The target is a GIY-YIG nuclease family protein from Bacteroidota: MPFCYIIFSEKLNKYYVGACIDLERRLAEHNIGHSKFTSTGVPWELLYMEGYEDLPAAKKREMYIKKQKSRKFIEELIRSSGG

The starting design is a 94-residue minibinder: SKEEERIKQAIIDVMLAFFRGVARKKRLGWLTPQNQRIFAGIIKRIAEKMVERYPDSGHVPALRELLRQVAISKSLLELVERVKEVMRRRLGYQ

In silico complex, binder last:
Amino acid sequence: MPFCYIIFSEKLNKYYVGACIDLERRLAEHNIGHSKFTSTGVPWELLYMEGYEDLPAAKKREMYIKKQKSRKFIEELIRSSGG
Amino acid sequence: SKEEERIKQAIIDVMLAFFRGVARKKRLGWLTPQNQRIFAGIIKRIAEKMVERYPDSGHVPALRELLRQVAISKSLLELVERVKEVMRRRLGYQ
């Protein structure tokens, strides 16, 4: 099942928004340091995940969240969502 | 050695971040059966990739024990407790 997800690095005090087909593999990649954009922020905590029927739908959600360019928006999304 | 200490600490740090994520979902009432399967799968894949990344580390036996706990645990919360015990006994976590 494809997912849109948000992870947090306490080390960097930063969120990362992503979308993927295999969330288990992708989260492991982030936390082993095998991802270009997230390797310096290990460890990463999974704070949000939302399942979609297909990858294009998950990527559309990812783009929508990124387009807001708002840490406050991300934090409210996480706080108000059951994941 | 300092490299083995760094590997040990990396394992601990990643597992603690995983535990914090599980605890948050449990506290908020969001720990559904699907979420539980996803979290268990994440810890399995992390342990597998750590063995692949550090194949000659003295901590590989601890990682393989973590993998055994994933295979035999009946729930995510049971898995979390079993992983904590491995970390305490094998990795010096406290």
């Amino acid at each position: 099942m494809p997912f849109c997800y948000i992870i947090f690095s306490e080390k960097l005090n930063k969120y990362y928004v992503g979308a993927c087909i295999d969330l288990e593999r992708r989260l492991a990649e982030h936390n082993i340091g095998h991802s270009k954009f997230t390797s310096t922020g290990v460890p990463w905590e999974l704070l949000y995940m939302e399942g979609y029927e297909d990858l294009p739908a998950a990527k559309k959600r990812e783009m929508y969240i990124k387009k807001q360019k708002s840490r406050k928006f991300i934090e409210e999304l996480i706080r108000s969502s059951g994941g | 050695s300092k490299e083995e200490e760094r590997i040990k600490q990396a394992i601990i740090d990643v597992m603690l971040a995983f535990f914090r994520g599980v605890a948050r979902k449990k506290r908020l009432g969001w720990l559904t059966p699907q979420n539980q399967r996803i979290f268990a799968g994440i810890i399995k894949r992390i342990a597998e990739k750590m063995v692949e990344r550090y194949p000659d580390s003295g901590h590989v036996p601890a990682l393989r024990e973590l993998l055994r706990q994933v295979a035999i645990s009946k729930s995510l919360l049971e898995l979390v407790e079993r992983v904590k015990e491995v970390m305490r006994r094998r990795l010096g976590y406290q």

Two binder helices and the loop between them cover the site. Helix 1 lies mainly along target Pro43, Glu45 and Leu47, and the loop meets the target's C-terminal tail. Helix 2 crosses target strand residues Phe3, Leu46 and Met49, then follows the target helix from Glu24 to Ile32.

All structures and binding verdicts here are predictions from a modelled interface, not measurements. Each design makes substitutions in the best binder so far, called the reference.

## Position 53: isoleucine

Binder Arg53, in helix 2, hydrogen-bonds to the backbone of target Ile32. Which binds more strongly, the reference or a design with isoleucine in place of Arg53?

Prediction: The reference, by far. The variant has no reliable bound arrangement, probably because isoleucine's side chain cannot donate that hydrogen bond.

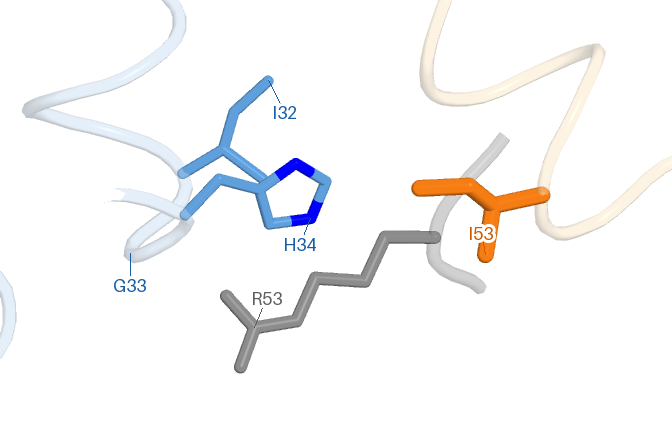
Isoleucine (orange) in place of binder Arg53 (gray), with target Ile32, Gly33 and His34 in blue. These views use one predicted model apiece and draw its polar contacts as dashes; the text follows the consensus of the predictions, so the two can differ.

## Position 30: lysine

Binder Trp30, in the loop, rests against target Gly82. Is lysine in place of Trp30 tolerated without loss of affinity?

Prediction: Yes, and affinity even improves. Lysine keeps that contact and hydrogen-bonds to the backbone of target Ser81, although binder Arg24 loses its salt bridge to target Glu45. A flexible donor seems to suit the tail's backbone. This design becomes the reference.

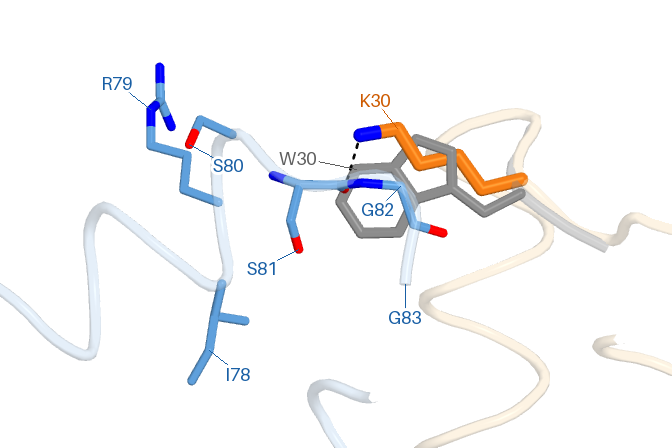
Lysine in place of binder Trp30, with target Ile78 through Gly83.

## Positions 34 and 53: phenylalanine and valine

In helix 2, binder Gln34 grazes target Met1 and Phe3, while binder Arg53 bonds to the backbone of target Ile32. Should phenylalanine in place of Gln34, with valine in place of Arg53, go into affinity maturation?

Prediction: No; the pair seems to undermine binding severely, leaving no convincing complex. Losing the donor at 53 could be enough, but the two effects are not separated.

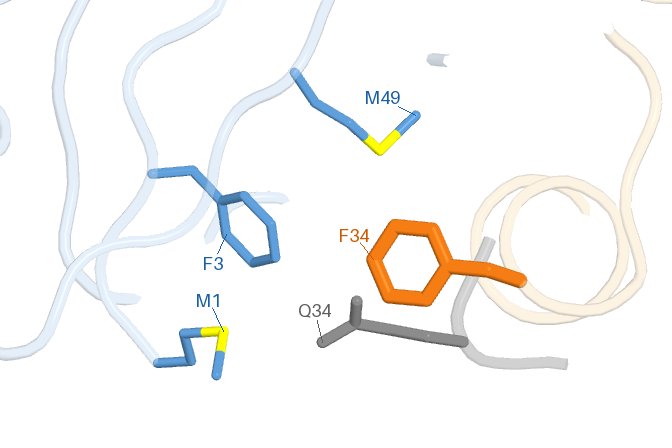
Phenylalanine in place of binder Gln34, with target Met1, Phe3 and Met49.

## Position 38: arginine

Binder Ile38, in helix 2, nestles against target Phe3 and Met49. True or false: arginine in place of Ile38 favors binding?

Prediction: False; it strongly disfavors binding, and the binder's placement becomes uncertain. This hydrophobic patch probably cannot compensate for burying a charge.

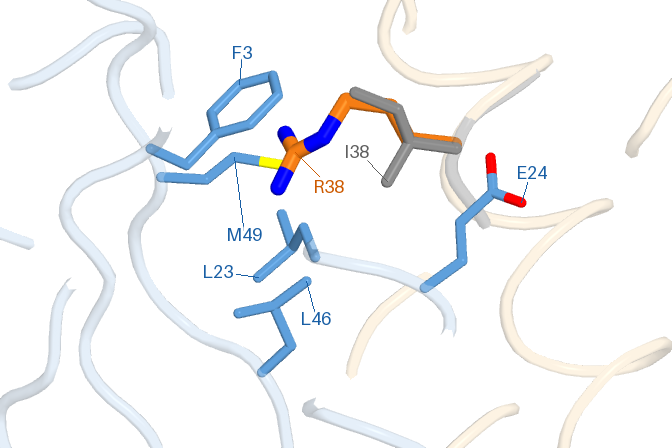
Arginine in place of binder Ile38, with target Phe3, Leu23 and Met49.

## Position 20: leucine

Binder Arg20, in helix 1, forms salt bridges with target Glu10 and Glu45. Would one anticipate weaker binding with leucine in place of Arg20?

Prediction: Yes, much weaker, with no dependable model of the complex. Leucine is uncharged, so the loss of both salt bridges is the likely cause.

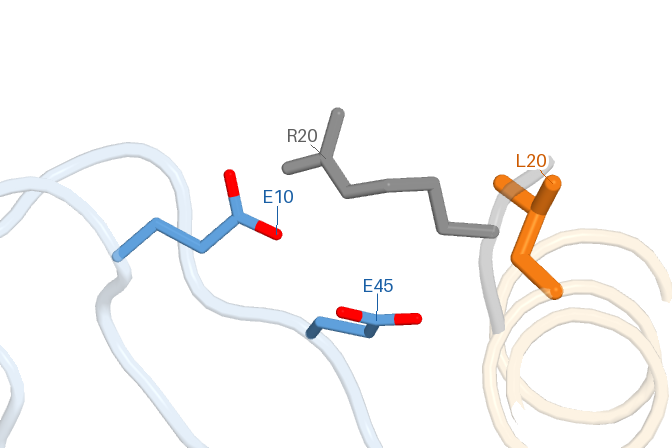
Leucine in place of binder Arg20, with target Glu10 and Glu45.

## Position 46: leucine

Binder Ile46, in helix 2, sits against target Ala28 and Asn31. Would leucine in place of Ile46 hurt the binder's grip?

Prediction: Yes, it would weaken binding greatly, and no clear docking emerges. The two residues share size and hydrophobicity but branch differently, which suggests that this spot on the target helix selects for shape.

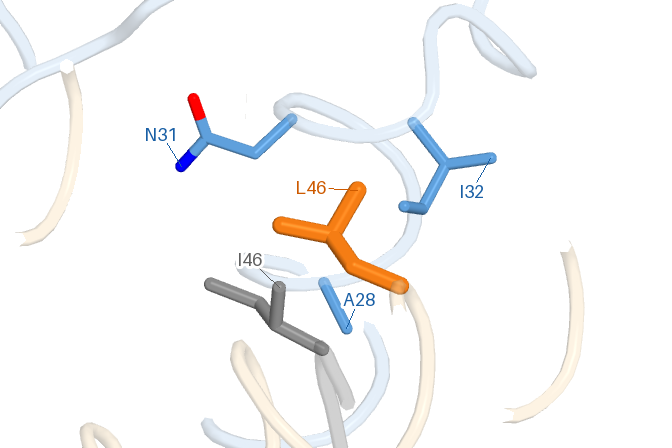
Leucine in place of binder Ile46, with target Ala28, Asn31 and Ile32.

## Position 17: leucine

Binder Ala17, in helix 1, touches target Pro43. Which binds more strongly, the reference or a design with leucine in place of Ala17?

Prediction: The reference, by a wide margin; the variant cannot be placed reliably. Alanine lets a helix approach closely, and the larger leucine may prop the surfaces apart.

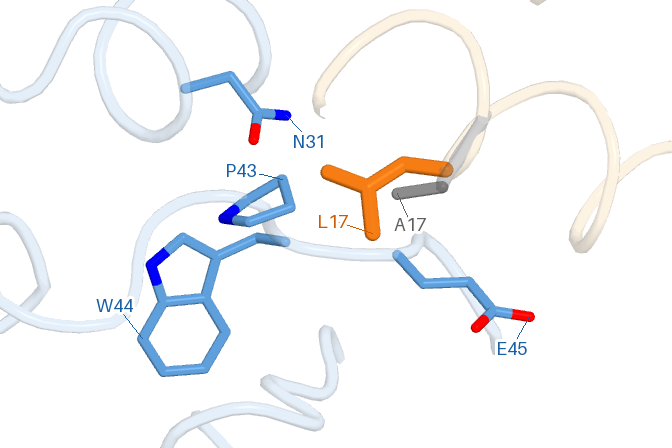
Leucine in place of binder Ala17, with target Pro43, Trp44 and Glu45.

## Position 24: valine

In the reference, binder Arg24 in helix 1 only brushes target Leu47 and Ile78. Is valine in place of Arg24 tolerated without loss of affinity?

Prediction: No, much affinity is lost, along with any well-defined complex. Such light contacts do not explain this. Arginine's ability to reach target Glu45, seen in the starting design, may matter, as may valine's poor fit in helices.

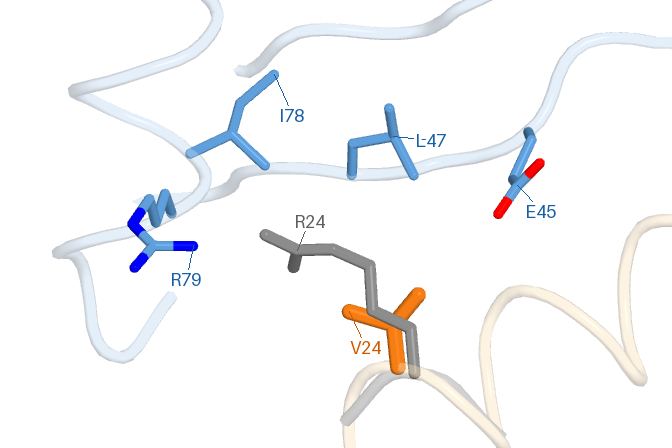
Valine in place of binder Arg24, with target Glu45, Leu47 and Ile78.

## Positions 42 and 46: asparagine and serine

Along helix 2, binder Ile42 meets target Glu24 and Leu27, and binder Ile46 meets target Ala28 and Asn31. Should asparagine in place of Ile42, with serine in place of Ile46, go into affinity maturation?

Prediction: No; together they seem to damage binding badly, and the bound geometry is unresolved. These polar side chains probably strip away hydrophobic packing along the target helix, though neither can be blamed alone.

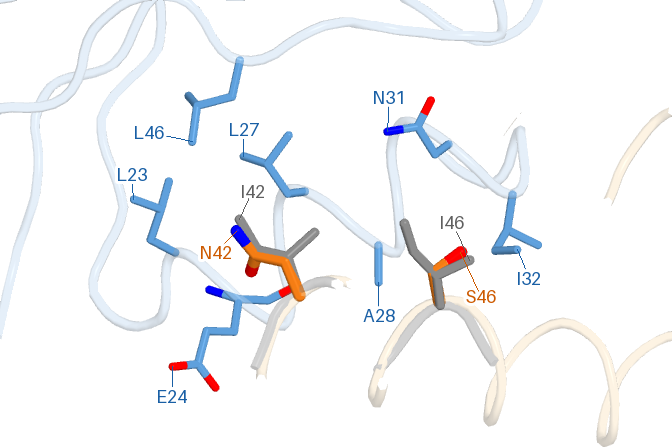
Asparagine and serine in place of binder Ile42 and Ile46, with target Glu24, Leu27, Ala28 and Asn31.

## Position 53: phenylalanine

Binder Arg53 still hydrogen-bonds to the backbone of target Ile32. True or false: phenylalanine in place of Arg53 favors binding?

Prediction: False; binding is heavily disfavored, with no trustworthy docking. An aromatic ring fares like isoleucine, suggesting that bulk cannot stand in for a donor.

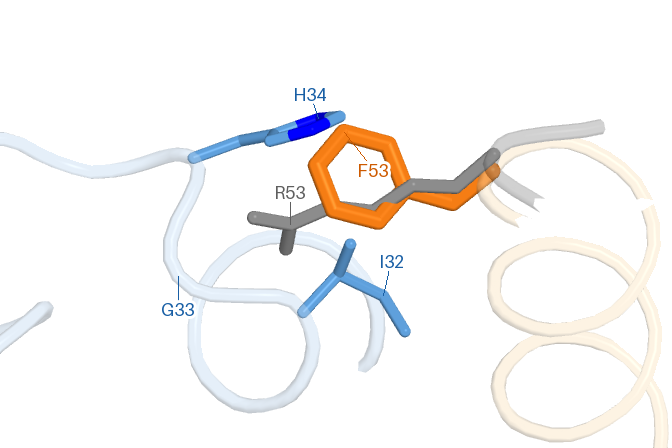
Phenylalanine in place of binder Arg53, with target Ile32, Gly33 and His34.

## Position 20: glycine

Binder Arg20 pairs its charge with target Glu10 and Glu45. Would one anticipate weaker binding with glycine in place of Arg20?

Prediction: Yes, far weaker, and the complex is poorly defined. As with leucine, the missing charge is the likely reason; glycine may also loosen helix 1.

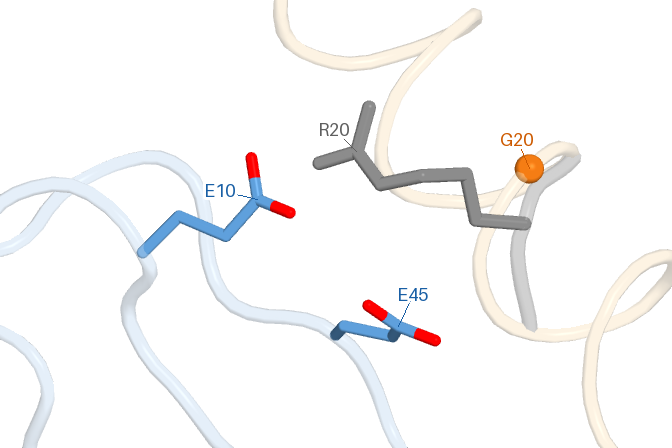
Glycine in place of binder Arg20, with target Glu10 and Glu45.

## Position 50: glutamine

Binder Met50, in helix 2, leans on target Ile32. Would glutamine in place of Met50 hurt the binder's grip?

Prediction: Yes, it would weaken binding sharply, leaving no credible bound structure. Glutamine has similar reach, but its polar amide is presumably a poor partner for isoleucine's hydrocarbon side chain.

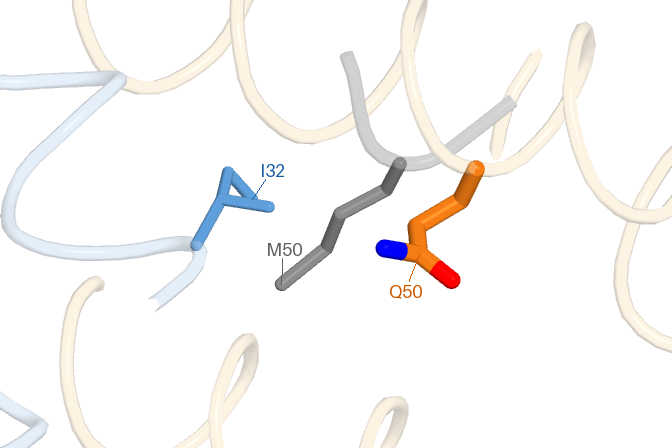
Glutamine in place of binder Met50, with target Ile32.

## Position 37: lysine

Binder Arg37, in helix 2, makes only glancing contact with target Glu24. Which binds more strongly, the reference or a design with lysine in place of Arg37?

Prediction: Neither; they look equivalent. Lysine keeps the charge and the faint contact, which may explain the tie. Binder Arg24 regains its salt bridge to target Glu45 without evident benefit, and the reference stays.

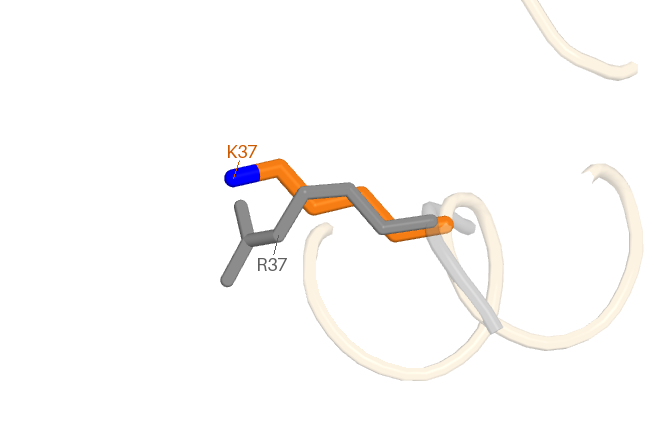
Lysine in place of binder Arg37, with no target residue near enough to draw.

## Position 25: phenylalanine

Binder Lys25, in helix 1, hydrogen-bonds to the backbone of target Gly83. Is phenylalanine in place of Lys25 tolerated without loss of affinity?

Prediction: Yes, and affinity improves greatly. The ring lies against target Leu46, Leu47, Tyr48 and Met49, while binder Ala17 and Arg20 gain packing with target Glu45. Covering this hydrophobic strand is probably worth more than a bond to the chain's end. This design, with Lys30 and Phe25, becomes the reference.

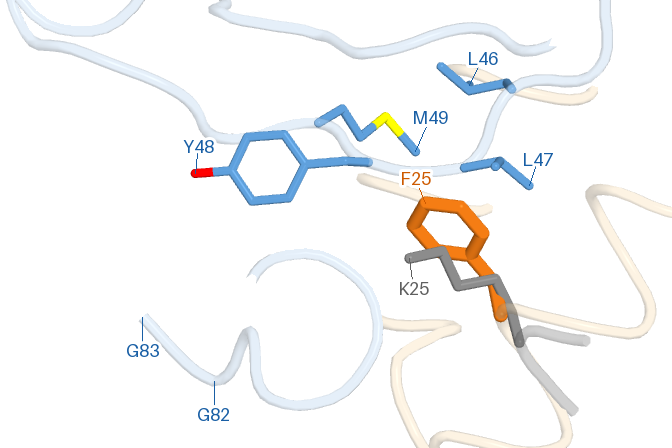
Phenylalanine in place of binder Lys25, with target Leu46 through Met49 and Gly83.

## Position 34: tyrosine

Binder Gln34 lies just within reach of target Met1 and Phe3. Should tyrosine in place of Gln34 go into affinity maturation?

Prediction: No; it seems to undermine binding. Tyrosine packs more fully against both residues, and binder Arg20 gains a salt bridge to target Glu10, so the contacts do not explain the decline.

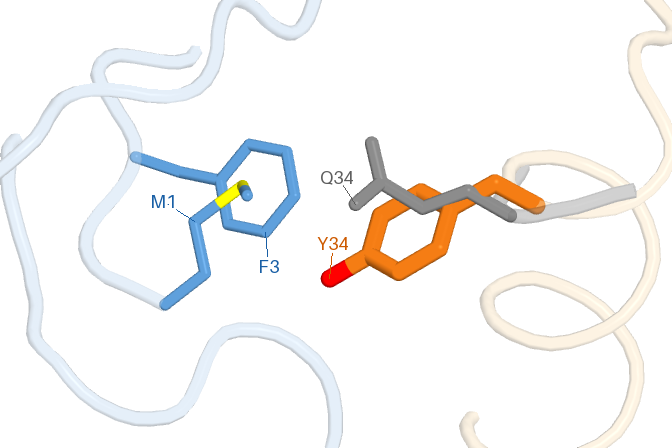
Tyrosine in place of binder Gln34, with target Met1 and Phe3.

## Position 49: tyrosine

Binder Lys49, in helix 2, lies across target Ala28 and Ile32. True or false: tyrosine in place of Lys49 favors binding?

Prediction: False; binding is essentially unaffected. Tyrosine keeps both contacts and adds target Glu29. Either a ring or lysine's carbon chain apparently supplies enough packing, and Lys49 stays.

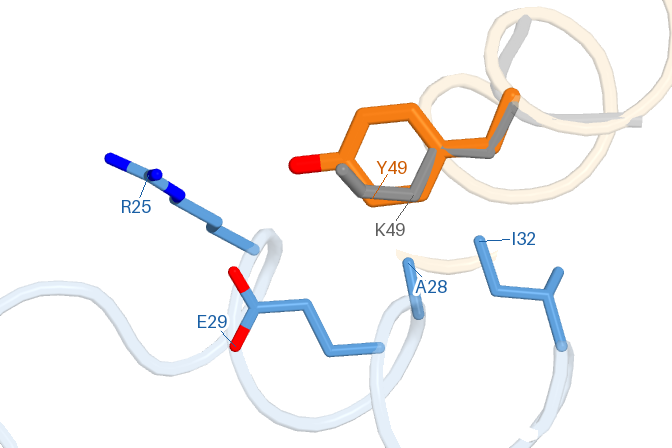
Tyrosine in place of binder Lys49, with target Ala28, Glu29 and Ile32.

## Positions 39 and 42: asparagine and arginine

In helix 2, binder Phe39 presses on target Leu46 and Met49, and binder Ile42 on target Glu24 and Leu27. Would one anticipate weaker binding with asparagine in place of Phe39 and arginine in place of Ile42?

Prediction: Yes, much weaker, with no settled binding arrangement. Polar and charged groups probably disrupt the hydrophobic center of the interface, though each substitution's share is unknown.

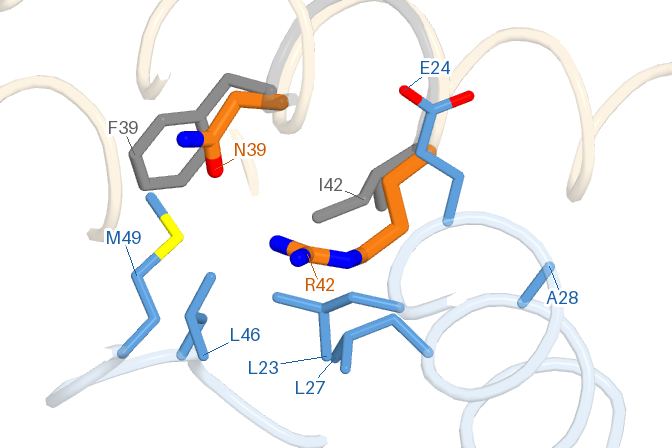
Asparagine and arginine in place of binder Phe39 and Ile42, with target Glu24, Leu27, Leu46 and Met49.

## Position 28: phenylalanine

Binder Leu28, in helix 1, skims target Ile78 and Arg79. Would phenylalanine in place of Leu28 hurt the binder's grip?

Prediction: No, binding should hold steady. The ring settles against target Gly82, which probably offers too little surface to reward it. The reference keeps Leu28.

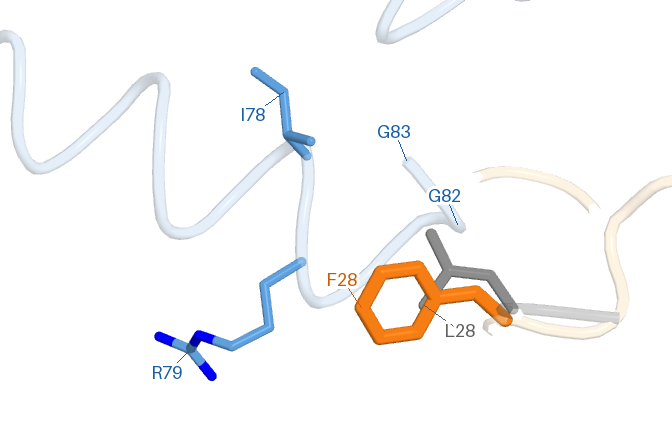
Phenylalanine in place of binder Leu28, with target Ile78, Arg79 and Gly82.

## Positions 18 and 53: glutamine and lysine

Binder Phe18, in helix 1, has no consistent target contact, while binder Arg53 touches target Ile32 and bonds to its backbone. Which binds more strongly, the reference or a design with glutamine in place of Phe18 and lysine in place of Arg53?

Prediction: The variant appears stronger and becomes the reference. Glutamine hydrogen-bonds to the backbone of target Trp44, and lysine preserves the bond to target Ile32. Binder Arg20 gains a salt bridge to target Glu10, while binder Asp13 and Phe25 lose packing with target Pro43 and Leu46, respectively. The added polar contacts may outweigh those losses, but neither substitution can be credited alone.

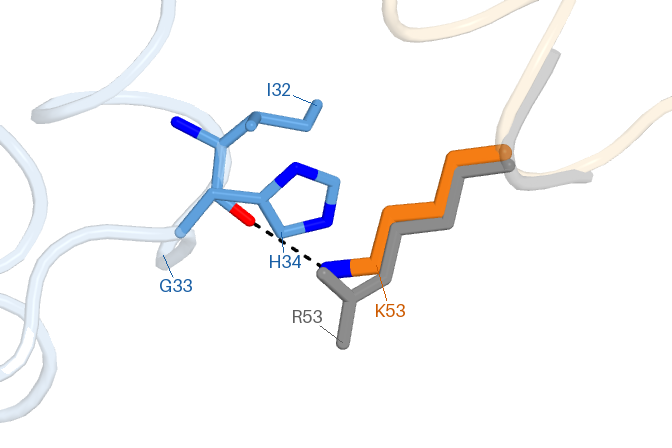
Lysine in place of binder Arg53, with target Ile32, Gly33 and His34.

## What does this target want from a binder?

The best design carries Gln18, Phe25, Lys30 and Lys53 and is predicted to bind far better than the start, with a confidently modelled interface.

Its sequence is: SKEEERIKQAIIDVMLAQFRGVARFKRLGKLTPQNQRIFAGIIKRIAEKMVEKYPDSGHVPALRELLRQVAISKSLLELVERVKEVMRRRLGYQ

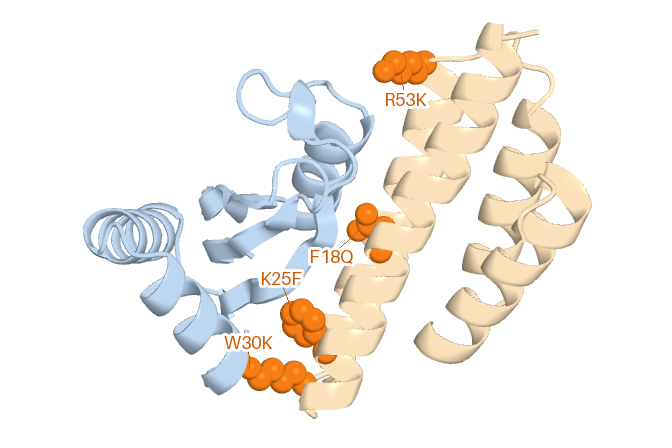
The final complex, with the target pale blue, the binder pale orange and side chains that differ from the start as orange spheres.

The predictions favor a hydrophobic center. Binder Phe25, the largest single gain, joins Ile38 and Phe39 over the target's strands, while binder Ile42 and Ile46 follow the target helix. The evidence for Phe39 and Ile42 comes only from their contacts and paired substitutions. Shape appears to matter too: binder position 17 favors a small alanine, 46 isoleucine over leucine, and 50 methionine over glutamine.

Around that center, the predictions favor binder Arg20 facing target Glu10 and Glu45, arginine retained at 24, and hydrogen-bond donors reaching the target's backbone: lysine at 30, lysine or arginine at 53, and possibly glutamine at 18. Binder positions 28, 37 and 49 accept the alternatives tried without predicted gain.

They disfavor charged or polar replacements in the hydrophobic center, added bulk at 17, loss of charge at 20, nonpolar side chains at 53, and tyrosine at 34 despite its extra contact.